Minibinder design against a putative succinylglutamate desuccinylase/aspartoacylase

The target is a putative succinylglutamate desuccinylase/aspartoacylase from Bacteroidota.

Target sequence: MMERIIQQFDYLIDLHTASFGRINSYYIRANMKGKVASRMSNLQNADIILSNQGADGTLRSAATDMGIHAITSELGDPNRFQKGMISSGLEGIFNVMIDLGMIKGTIVPPAAPPVLCGRSYWIYANEGGVLEVLPNIVDEIKKGQKIAVTKNIFGDVAKEYFAPGDGVVIGKSVHPINQTGGRILHLGIREAF

Starting binder: QRRPPRFAIRVDAGGHPFDFDDDDDDDDDDDADPSDSSTLFIAFDEDGNIYFYRQYGDRFRLIRFRSDDAREALREVLESAFELLENL

Computed backbone of the complex, before any changes:
């Protein structure tokens, strides 16, 4: 059903928001080796672009397999409260529509170049507790940097977590209670494409 | 003469917490109750008409049609969709 609908289109933007209990930067997932997907991504004026081919089962991957130019846009920065979040997403959509000649207007350039990442990974908790994640979205992280603590109900530090490598913060947990195996921090790794 | 570009936007309103290391929310569509779907699909045709489809299980139903200014129409729909997400 979805495939029959999207077969009619040349371009697709898949808009998502952050999961409950987490925040992420305004970031794009796209295959940046594709000229059209790269142009669409750069027109979003996002904080971060994560370049990959897309996971099996995603809409982006399915659309790409059908020859449709597709990107995923994650709108989840709570510091861009409802109006700001919508405005960022709309700016990106309108820039693409203007570039395609679908609507009239002037493309809005980015305030700063996006951070380009070639891969990413989550850091997980291996003990339960009250979680405090120290870095902020889009912060640069160095290997060995302390990134989180868990505390007991009395406020004593139970465990400290350190970055296993350099990266940029794509997303973070903001839920105050965490379980073993829960997410702490999503790091993007700068790489050439 | 080139045909007009055909452009679509999917908005996933999501009914439950995302698992961020699974590339999207990795929700399993095939076990979703149609009443729980939050997916909105927005399409633009060759004449500038705007079609809004809501997903119900494996089906899409047209819920709104607009033939006015694309900027305003899209803003209104996205504001409504994101307000729903905020309240979930």
């Amino acid at each position: 059903m979805m495939e029959r609908i999207i077969q009619q289109f040349d371009y697709l933007i898949d808009l998502h928001t952050a999961s409950f209990g987490r925040i992420n930067s305004y970031y794009i997932r796209a295959n940046m080796k594709g000229k059209v997907a790269s142009r669409m991504s750069n027109l979003q004026n996002a904080d971060i672009i994560l370049s990959n081919q897309g996971a099996d089962g995603t809409l982006r991957s399915a659309a790409t397999d059908m020859g449709i130019h597709a990107i995923t846009s994650e709108l989840g920065d709570p510091n861009r409260f409802q109006k700001g979040m919508i405005s960022s997403g709309l700016e990106g959509i309108f820039n693409v529509m203007i570039d395609l000649g679908m609507i009239k207007g002037t493309i809005v350039p980015p305030a700063a170049p996006p951070v380009l990442c070639g891969r990413s990974y989550w850091i997980y908790a291996n003990e339960g507790g009250v979680l405090e994640v120290l870095p902020n979205i889009v912060d640069e992280i160095k290997k060995g940097q302390k990134i989180a603590v868990t505390k007991n109900i009395f406020g004593d530090v139970a465990k400290e977590y350190f970055a296993p490598g350099d990266g940029v913060v794509i997303g973070k947990s903001v839920h105050p209670i965490n379980q073993t195996g829960g997410r702490i921090l999503h790091l993007g790794i700068r790489e050439a494409f | 003469q080139r045909r007009p570009p055909r452009f679509a936007i999917r908005v996933d309103a999501g009914g439950h917490p995302f698992d961020f290391d699974d590339d999207d929310d990795d929700d399993d569509d095939d076990d979703a109750d149609p009443s729980d779907s939050s997916t909105l699909f927005i399409a633009f045709d060759e004449d500038g008409n705007i079609y809004f489809y809501r997903q119900y299980g494996d089906r899409f139903r047209l819920i709104r049609f607009r033939s006015d200014d694309a900027r305003e129409a899209l803003r209104e729909v996205l504001e409504s969709a994101f307000e729903l997400l905020e309240n979930l």

All structures and binding effects described here are predicted by computation, not measured in a laboratory.

Mutant 1. Pro5Glu+Ala8Lys+Phe20Arg is made in the starting binder, the current lead. Pro5, in a loop, rests on target Tyr11, Leu100 and Met102. Ala8, in the first strand, touches target Phe9 and forms backbone hydrogen bonds with Tyr11 and Ile13, while binder Phe20 has no lasting contact. Predicted affinity falls. The binder shifts, and none of the new residues holds on to the target. Charges probably suit the hydrophobic surroundings of positions 5 and 8 poorly.

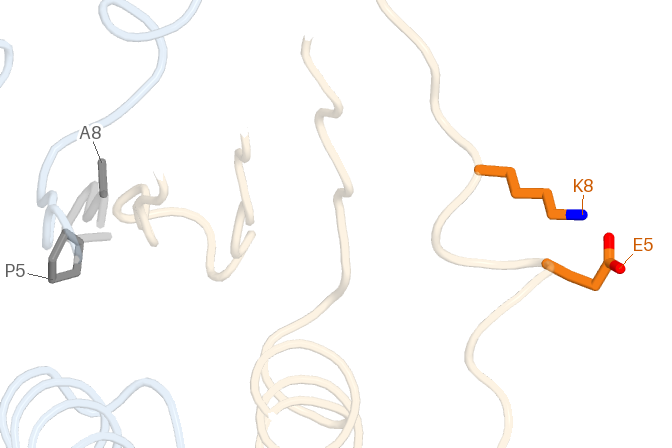
Ala8Lys and Pro5Glu, with the old binder laid onto the new pose, old side chains gray and new ones orange; target residues, otherwise blue, are too distant to be drawn. Dashes in these pictures mark polar contacts in a single prediction; some don't hold up in repeat predictions, and the text doesn't count them.

Mutant 2. Arg10Tyr+Asp24Tyr+Arg59Met replaces a first-strand arginine that pairs with the backbone of target Ile13 and Leu15, lies against Leu59 and forms a salt bridge with Asp14. Binder Asp24 has no steady partner, and Arg59 grazes target Met1. By the model, this mutant is less likely to bind. Tyr10 keeps the backbone pairing and reaches target Met2, but makes no polar bond to Asp14, which may explain the loss. Tyr24 and Met59 make no lasting contact.

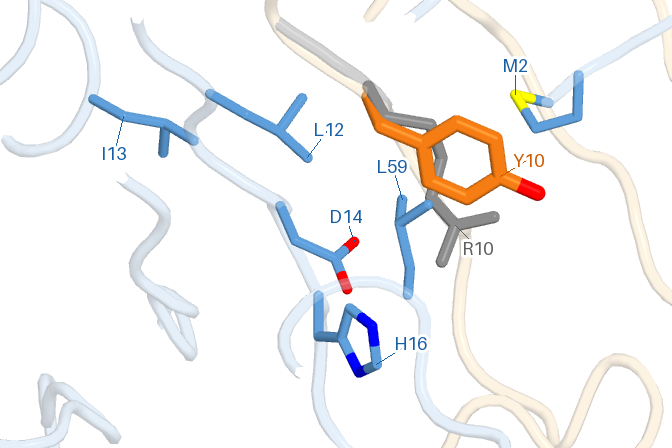
Arg10Tyr with target Met2, Asp14, His16 and Leu59.

Mutant 3. Phe7Lys+Ala8Tyr+Arg10Ile changes the first strand. Phe7 sits among target Tyr11, Ile13, Ile93, Val96, Met97 and Met102, while Ala8 meets target Phe9 and Arg10 meets target Asp14. Predicted affinity drops. The strand slips by two residues, so Tyr8 takes the backbone partners of binder Arg6, and Ile10 those of Ala8. Lys7 ends up at target Leu100 and Met102. The cost of burying lysine in the hydrophobic pocket could drive this slip, though the other mutations may contribute.

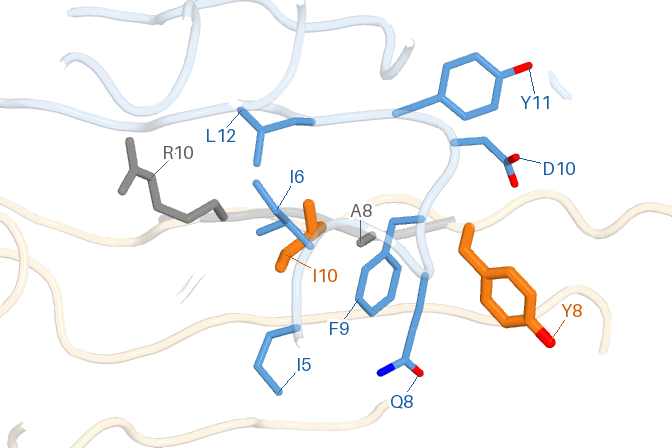
Arg10Ile and Ala8Tyr near target Phe9, Asp10, Tyr11 and Leu12, with the old binder laid onto the new pose.

Mutant 4. Phe20Leu+Asp24Ser+Phe41Asn alters two loop residues without steady contacts, along with second-strand Phe41, which covers target Met2, Ile5 and Ile6. The model makes this mutant far less likely to bind. Asn41 only brushes target Met2, and the loop residues remain unengaged. The likeliest cause is that a small polar side chain cannot replace the ring against the target's hydrophobic N-terminal helix.

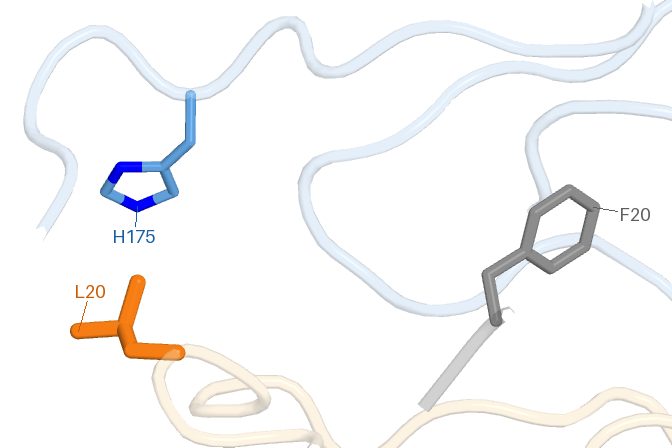
Phe20Leu and target His175, with the old binder laid onto the new pose.

Mutant 5. In Phe20Ser+Ala43Val+Arg71Leu, the contacting residues are Ala43, against target Phe9, and Arg71 in the binder's helix, which touches target Phe94 and Ile103 and hydrogen-bonds to the Lys104 backbone. Predicted affinity is about unchanged, and the current lead stays. Leu71 trades the hydrogen bond for contact with target Met97, while Val43 and Ser20 skim target Ile5 and Thr58, respectively. The added hydrophobic packing may offset what is lost.

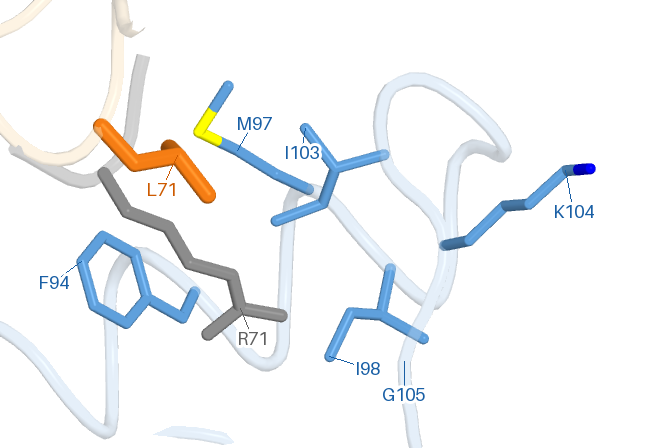
Arg71Leu with target Phe94, Met97, Ile103 and Lys104.

Mutant 6. Arg3Ala+Asp23Asn+Asp58Asn removes three loop charges. Arg3 forms a salt bridge with target Asp10, Asp58 grazes target Met1, and Asp23 has no stable contact. The mutant is about as likely to bind as the current lead, by the model, and is not kept. The salt bridge disappears, and Asn58 brushes target Met2. That bridge seems to be worth little, as is common for ion pairs near a flexible chain end.

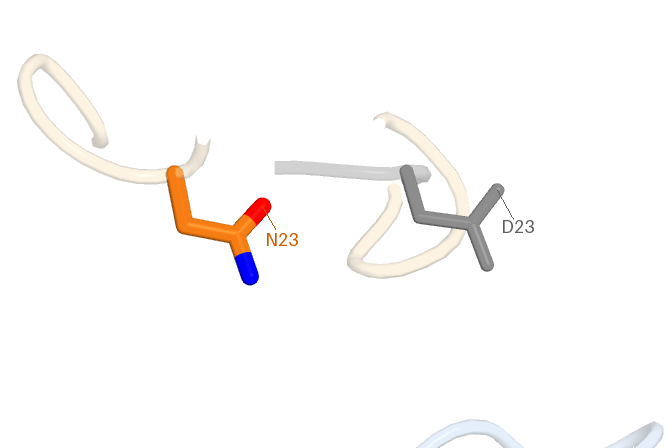
Asp23Asn, with the old binder laid onto the new pose and no target residue near enough to draw.

Mutant 7. Arg10Pro+Phe18Tyr+Phe82Trp changes the partner of target Asp14, a loop residue touching target Thr17, and a helix residue nestled among target Thr17, Leu75, Met85 and Ile86. Predicted affinity falls. Pro10, lacking an amide hydrogen, loses the backbone bond to target Ile13, and the salt bridge goes too. Trp82 exchanges target Leu75 and Met85 for Phe81, and Tyr18 disengages. Both the interrupted strand pairing and the bulkier ring are plausible causes.

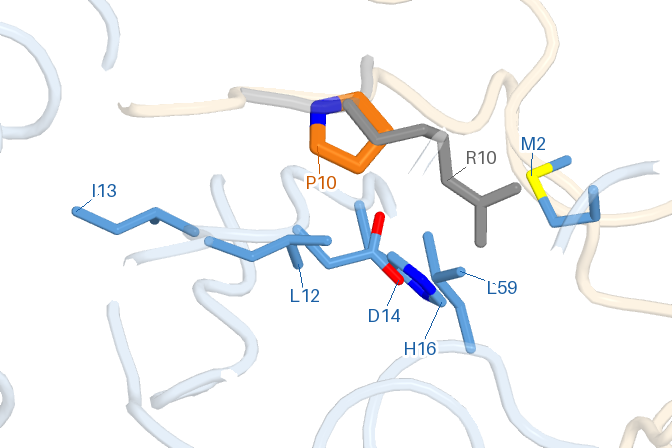
Arg10Pro with target Leu12, Ile13, Asp14 and Leu59.

Mutant 8. Arg10Glu+Phe41Tyr+Phe82Val reverses the charge facing target Asp14 and changes the phenylalanines on the target's N-terminal helix and in its Leu75 pocket. Binding becomes less likely, by the model. Glu10 keeps its backbone bonds but puts a negative charge beside target Asp14. Tyr41 retains only target Ile6, and Val82 touches only target Phe81 and Ile86. Charge repulsion and thinner packing probably both play a part.

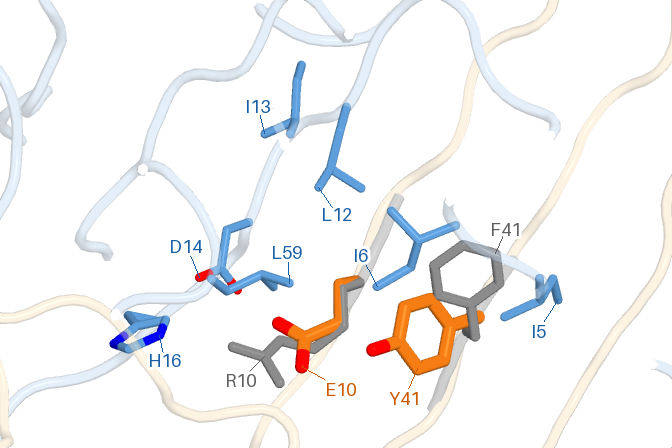
Arg10Glu and Phe41Tyr with target Ile5, Ile6, Asp14 and Leu59.

Mutant 9. Arg6Gly+Ala8Thr+Phe82Val removes an arginine that lies along target Gln8 and Phe9 and hydrogen-bonds to the Gln8 backbone. Ala8 also touches target Phe9, and Phe82 fills the pocket by target Leu75. Predicted affinity falls sharply. Gly6 keeps only backbone pairing, Thr8 contacts target Leu12 instead of Phe9, and Val82 reaches just target Ile86. Losing packing on both strand and helix may be especially costly, and glycine could also loosen the strand.

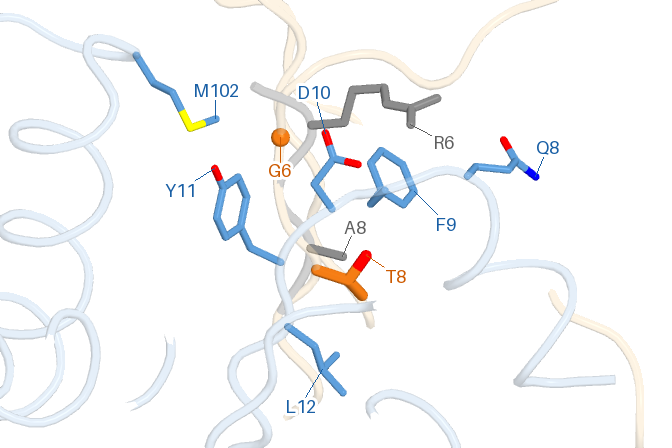
Ala8Thr and Arg6Gly with target Gln8, Phe9, Tyr11 and Leu12.

Mutant 10. Ala8Leu+Asp19Ala+Asp24Ser enlarges the side chain against target Phe9 and replaces two loop aspartates that lack steady contacts. Predicted affinity rises, and this mutant becomes the current lead. Leu8 keeps its backbone bonds and fits against target Ile6, Phe9 and Leu12, while binder Asp12 gains a backbone bond to target Thr17. Leucine likely fills hydrophobic space that alanine leaves open. The loop positions remain unengaged, but the effect of removing their charges cannot be separated out.

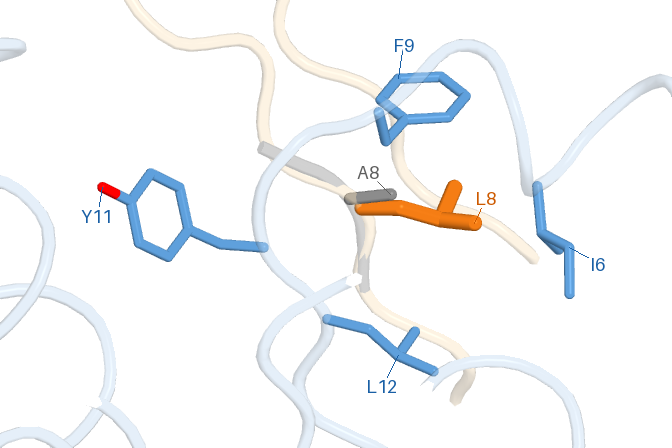
Ala8Leu with target Ile6, Phe9, Tyr11 and Leu12.

Mutant 11. Pro5Lys+Phe41Ile+Leu78Lys is made in the new lead, where Pro5 touches target Tyr11 and Met102, Phe41 touches target Met2, and helix residue Leu78 rests on target Leu90. The result is much less likely to bind, by the model. Ile41 still meets target Met2, Lys5 adds target Leu100, and Lys78 adds target Ile86, though hydrogen bonds to target Gln8 and Thr17 vanish. The contacts alone do not explain so large a drop. One possibility is the cost of placing lysine's charge on a hydrophobic helix face.

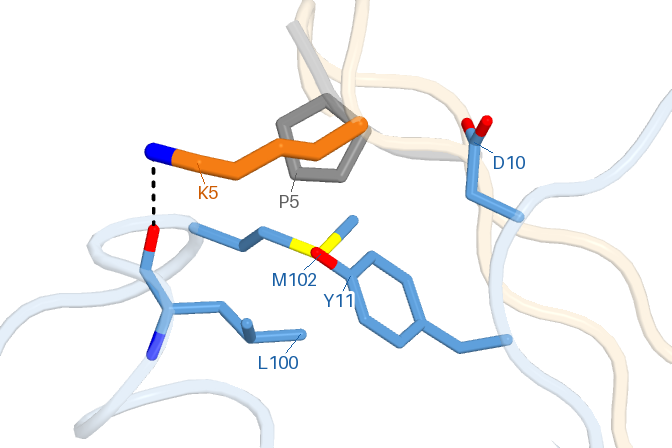
Pro5Lys with target Asp10, Tyr11, Leu100 and Met102.

Mutant 12. Phe7Tyr+Arg10Ser+Val11Gly changes the ring in the pocket by target Met97, the arginine at target Asp14 and Leu59, and a valine that grazes target Leu15. There is a large fall in predicted affinity. Tyr7 stays in the pocket and hydrogen-bonds to the backbone of target Ile93, Ser10 keeps only backbone pairing, and Gly11 hardly makes contact. The lost side-chain contacts at position 10, a more flexible strand and a buried hydroxyl could each be responsible.

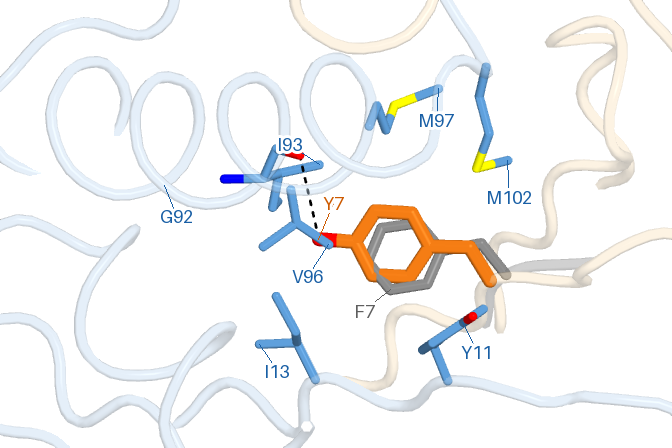
Phe7Tyr with target Tyr11, Ile13, Ile93, Val96, Met97 and Met102.

Mutant 13. Arg6Tyr+Leu8Glu+Glu79Leu replaces the arginine at target Gln8 and Phe9, the leucine among target Ile6, Phe9 and Leu12, and a helix glutamate against target Ile86. By the model, binding is far less likely. The binder cannot be placed reliably, so its new contacts are unknown. A carboxylate in the hydrophobic site of Leu8 is a reasonable suspect, in keeping with the earlier lysine there.

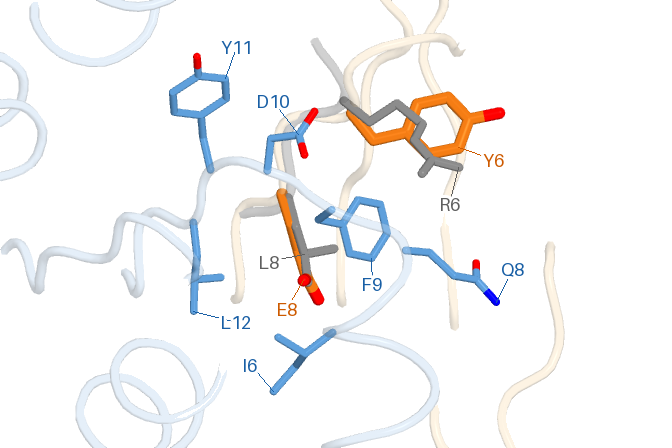
Leu8Glu and Arg6Tyr with target Ile6, Gln8, Phe9 and Leu12.

Mutant 14. Arg6Val+Phe7Met+Arg10His changes the strand residues that meet target Gln8 and Phe9, the Met97 pocket, and Asp14, respectively. Predicted affinity falls. Val6 gives up target Gln8 and Phe9 for Met102, and binder Pro5 leaves target Tyr11 and Met102 for Phe9. Met7 touches the same pocket residues as the ring, and His10 hydrogen-bonds to target Asp14. The rearrangement around position 6 or a looser fit of methionine may be the cause, but no mutation is isolated.

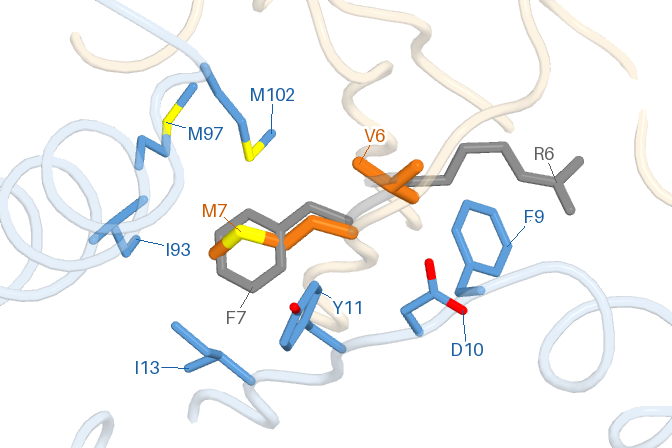
Phe7Met and Arg6Val with target Phe9, Tyr11, Ile13, Met97 and Met102.

Mutant 15. Ile9Val+Arg10His+Ala70Pro trims a strand residue on target Leu15 and Ile93, replaces the arginine bridging to target Asp14, and changes a helix alanine that just reaches target Ile103. This mutant is more likely to bind, by the model, and becomes the current lead. His10 lies against target Asp14 and Leu59 and hydrogen-bonds to the aspartate, Val9 keeps target Ile93, and Pro70 settles on target Ile103. Binder Glu86 also gains packing and a hydrogen bond with target Ile86. Since His10 also occurs in mutant 14, it does not ensure a gain; better seating of the helix may contribute.

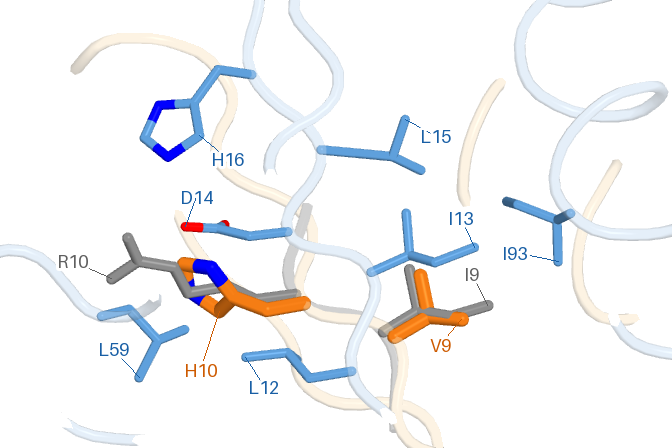
Arg10His and Ile9Val with target Asp14, Leu15, Leu59 and Ile93.

The best design overall is mutant 15, which carries Ala8Leu+Ile9Val+Arg10His+Asp19Ala+Asp24Ser+Ala70Pro. Its predicted affinity is far above that of the starting binder, and its interface is modelled with confidence.

Final binder: QRRPPRFLVHVDAGGHPFAFDDDSDDDDDDDADPSDSSTLFIAFDEDGNIYFYRQYGDRFRLIRFRSDDPREALREVLESAFELLENL

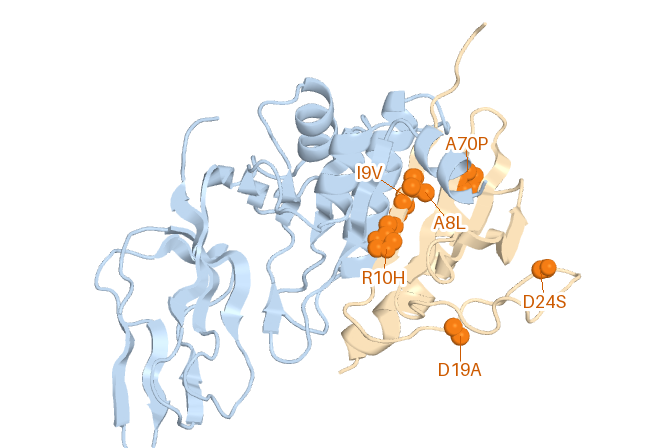
The whole final complex, with the target pale blue, the binder pale orange and side chains that differ from the start as orange spheres.

The predictions favor a binder that pairs a strand with the target backbone from Asp10 to Leu15 and lays a helix across target Ile86, Leu90 and Phe94. Because every mutant combines several mutations, the preferences at single positions are inferences. On the binder's strand, they point to arginine at 6 to reach target Gln8, phenylalanine at 7 for the pocket by target Met97, and leucine at 8 against target Ile6, Phe9 and Leu12. Valine or isoleucine serves at 9. Position 10 appears to need a side chain that both bonds to target Asp14 and touches Leu59, as histidine and arginine do.

Elsewhere on the binder, the predictions favor phenylalanine at 41, near the target's N-terminal helix and Leu59, and at 82, among target Thr17, Leu75, Met85 and Ile86. Leucine suits 78, and proline at 70 adds packing on target Ile103. Positions 3, 43 and 71 seem tolerant of the changes tried, as do the loop aspartates at 19, 23, 24 and 58. The changes to avoid, by the model, are charges at the hydrophobic positions 5, 7, 8 and 78, an acid facing target Asp14, glycine or proline within the pairing strand, and replacement of the phenylalanines at 7, 41 and 82.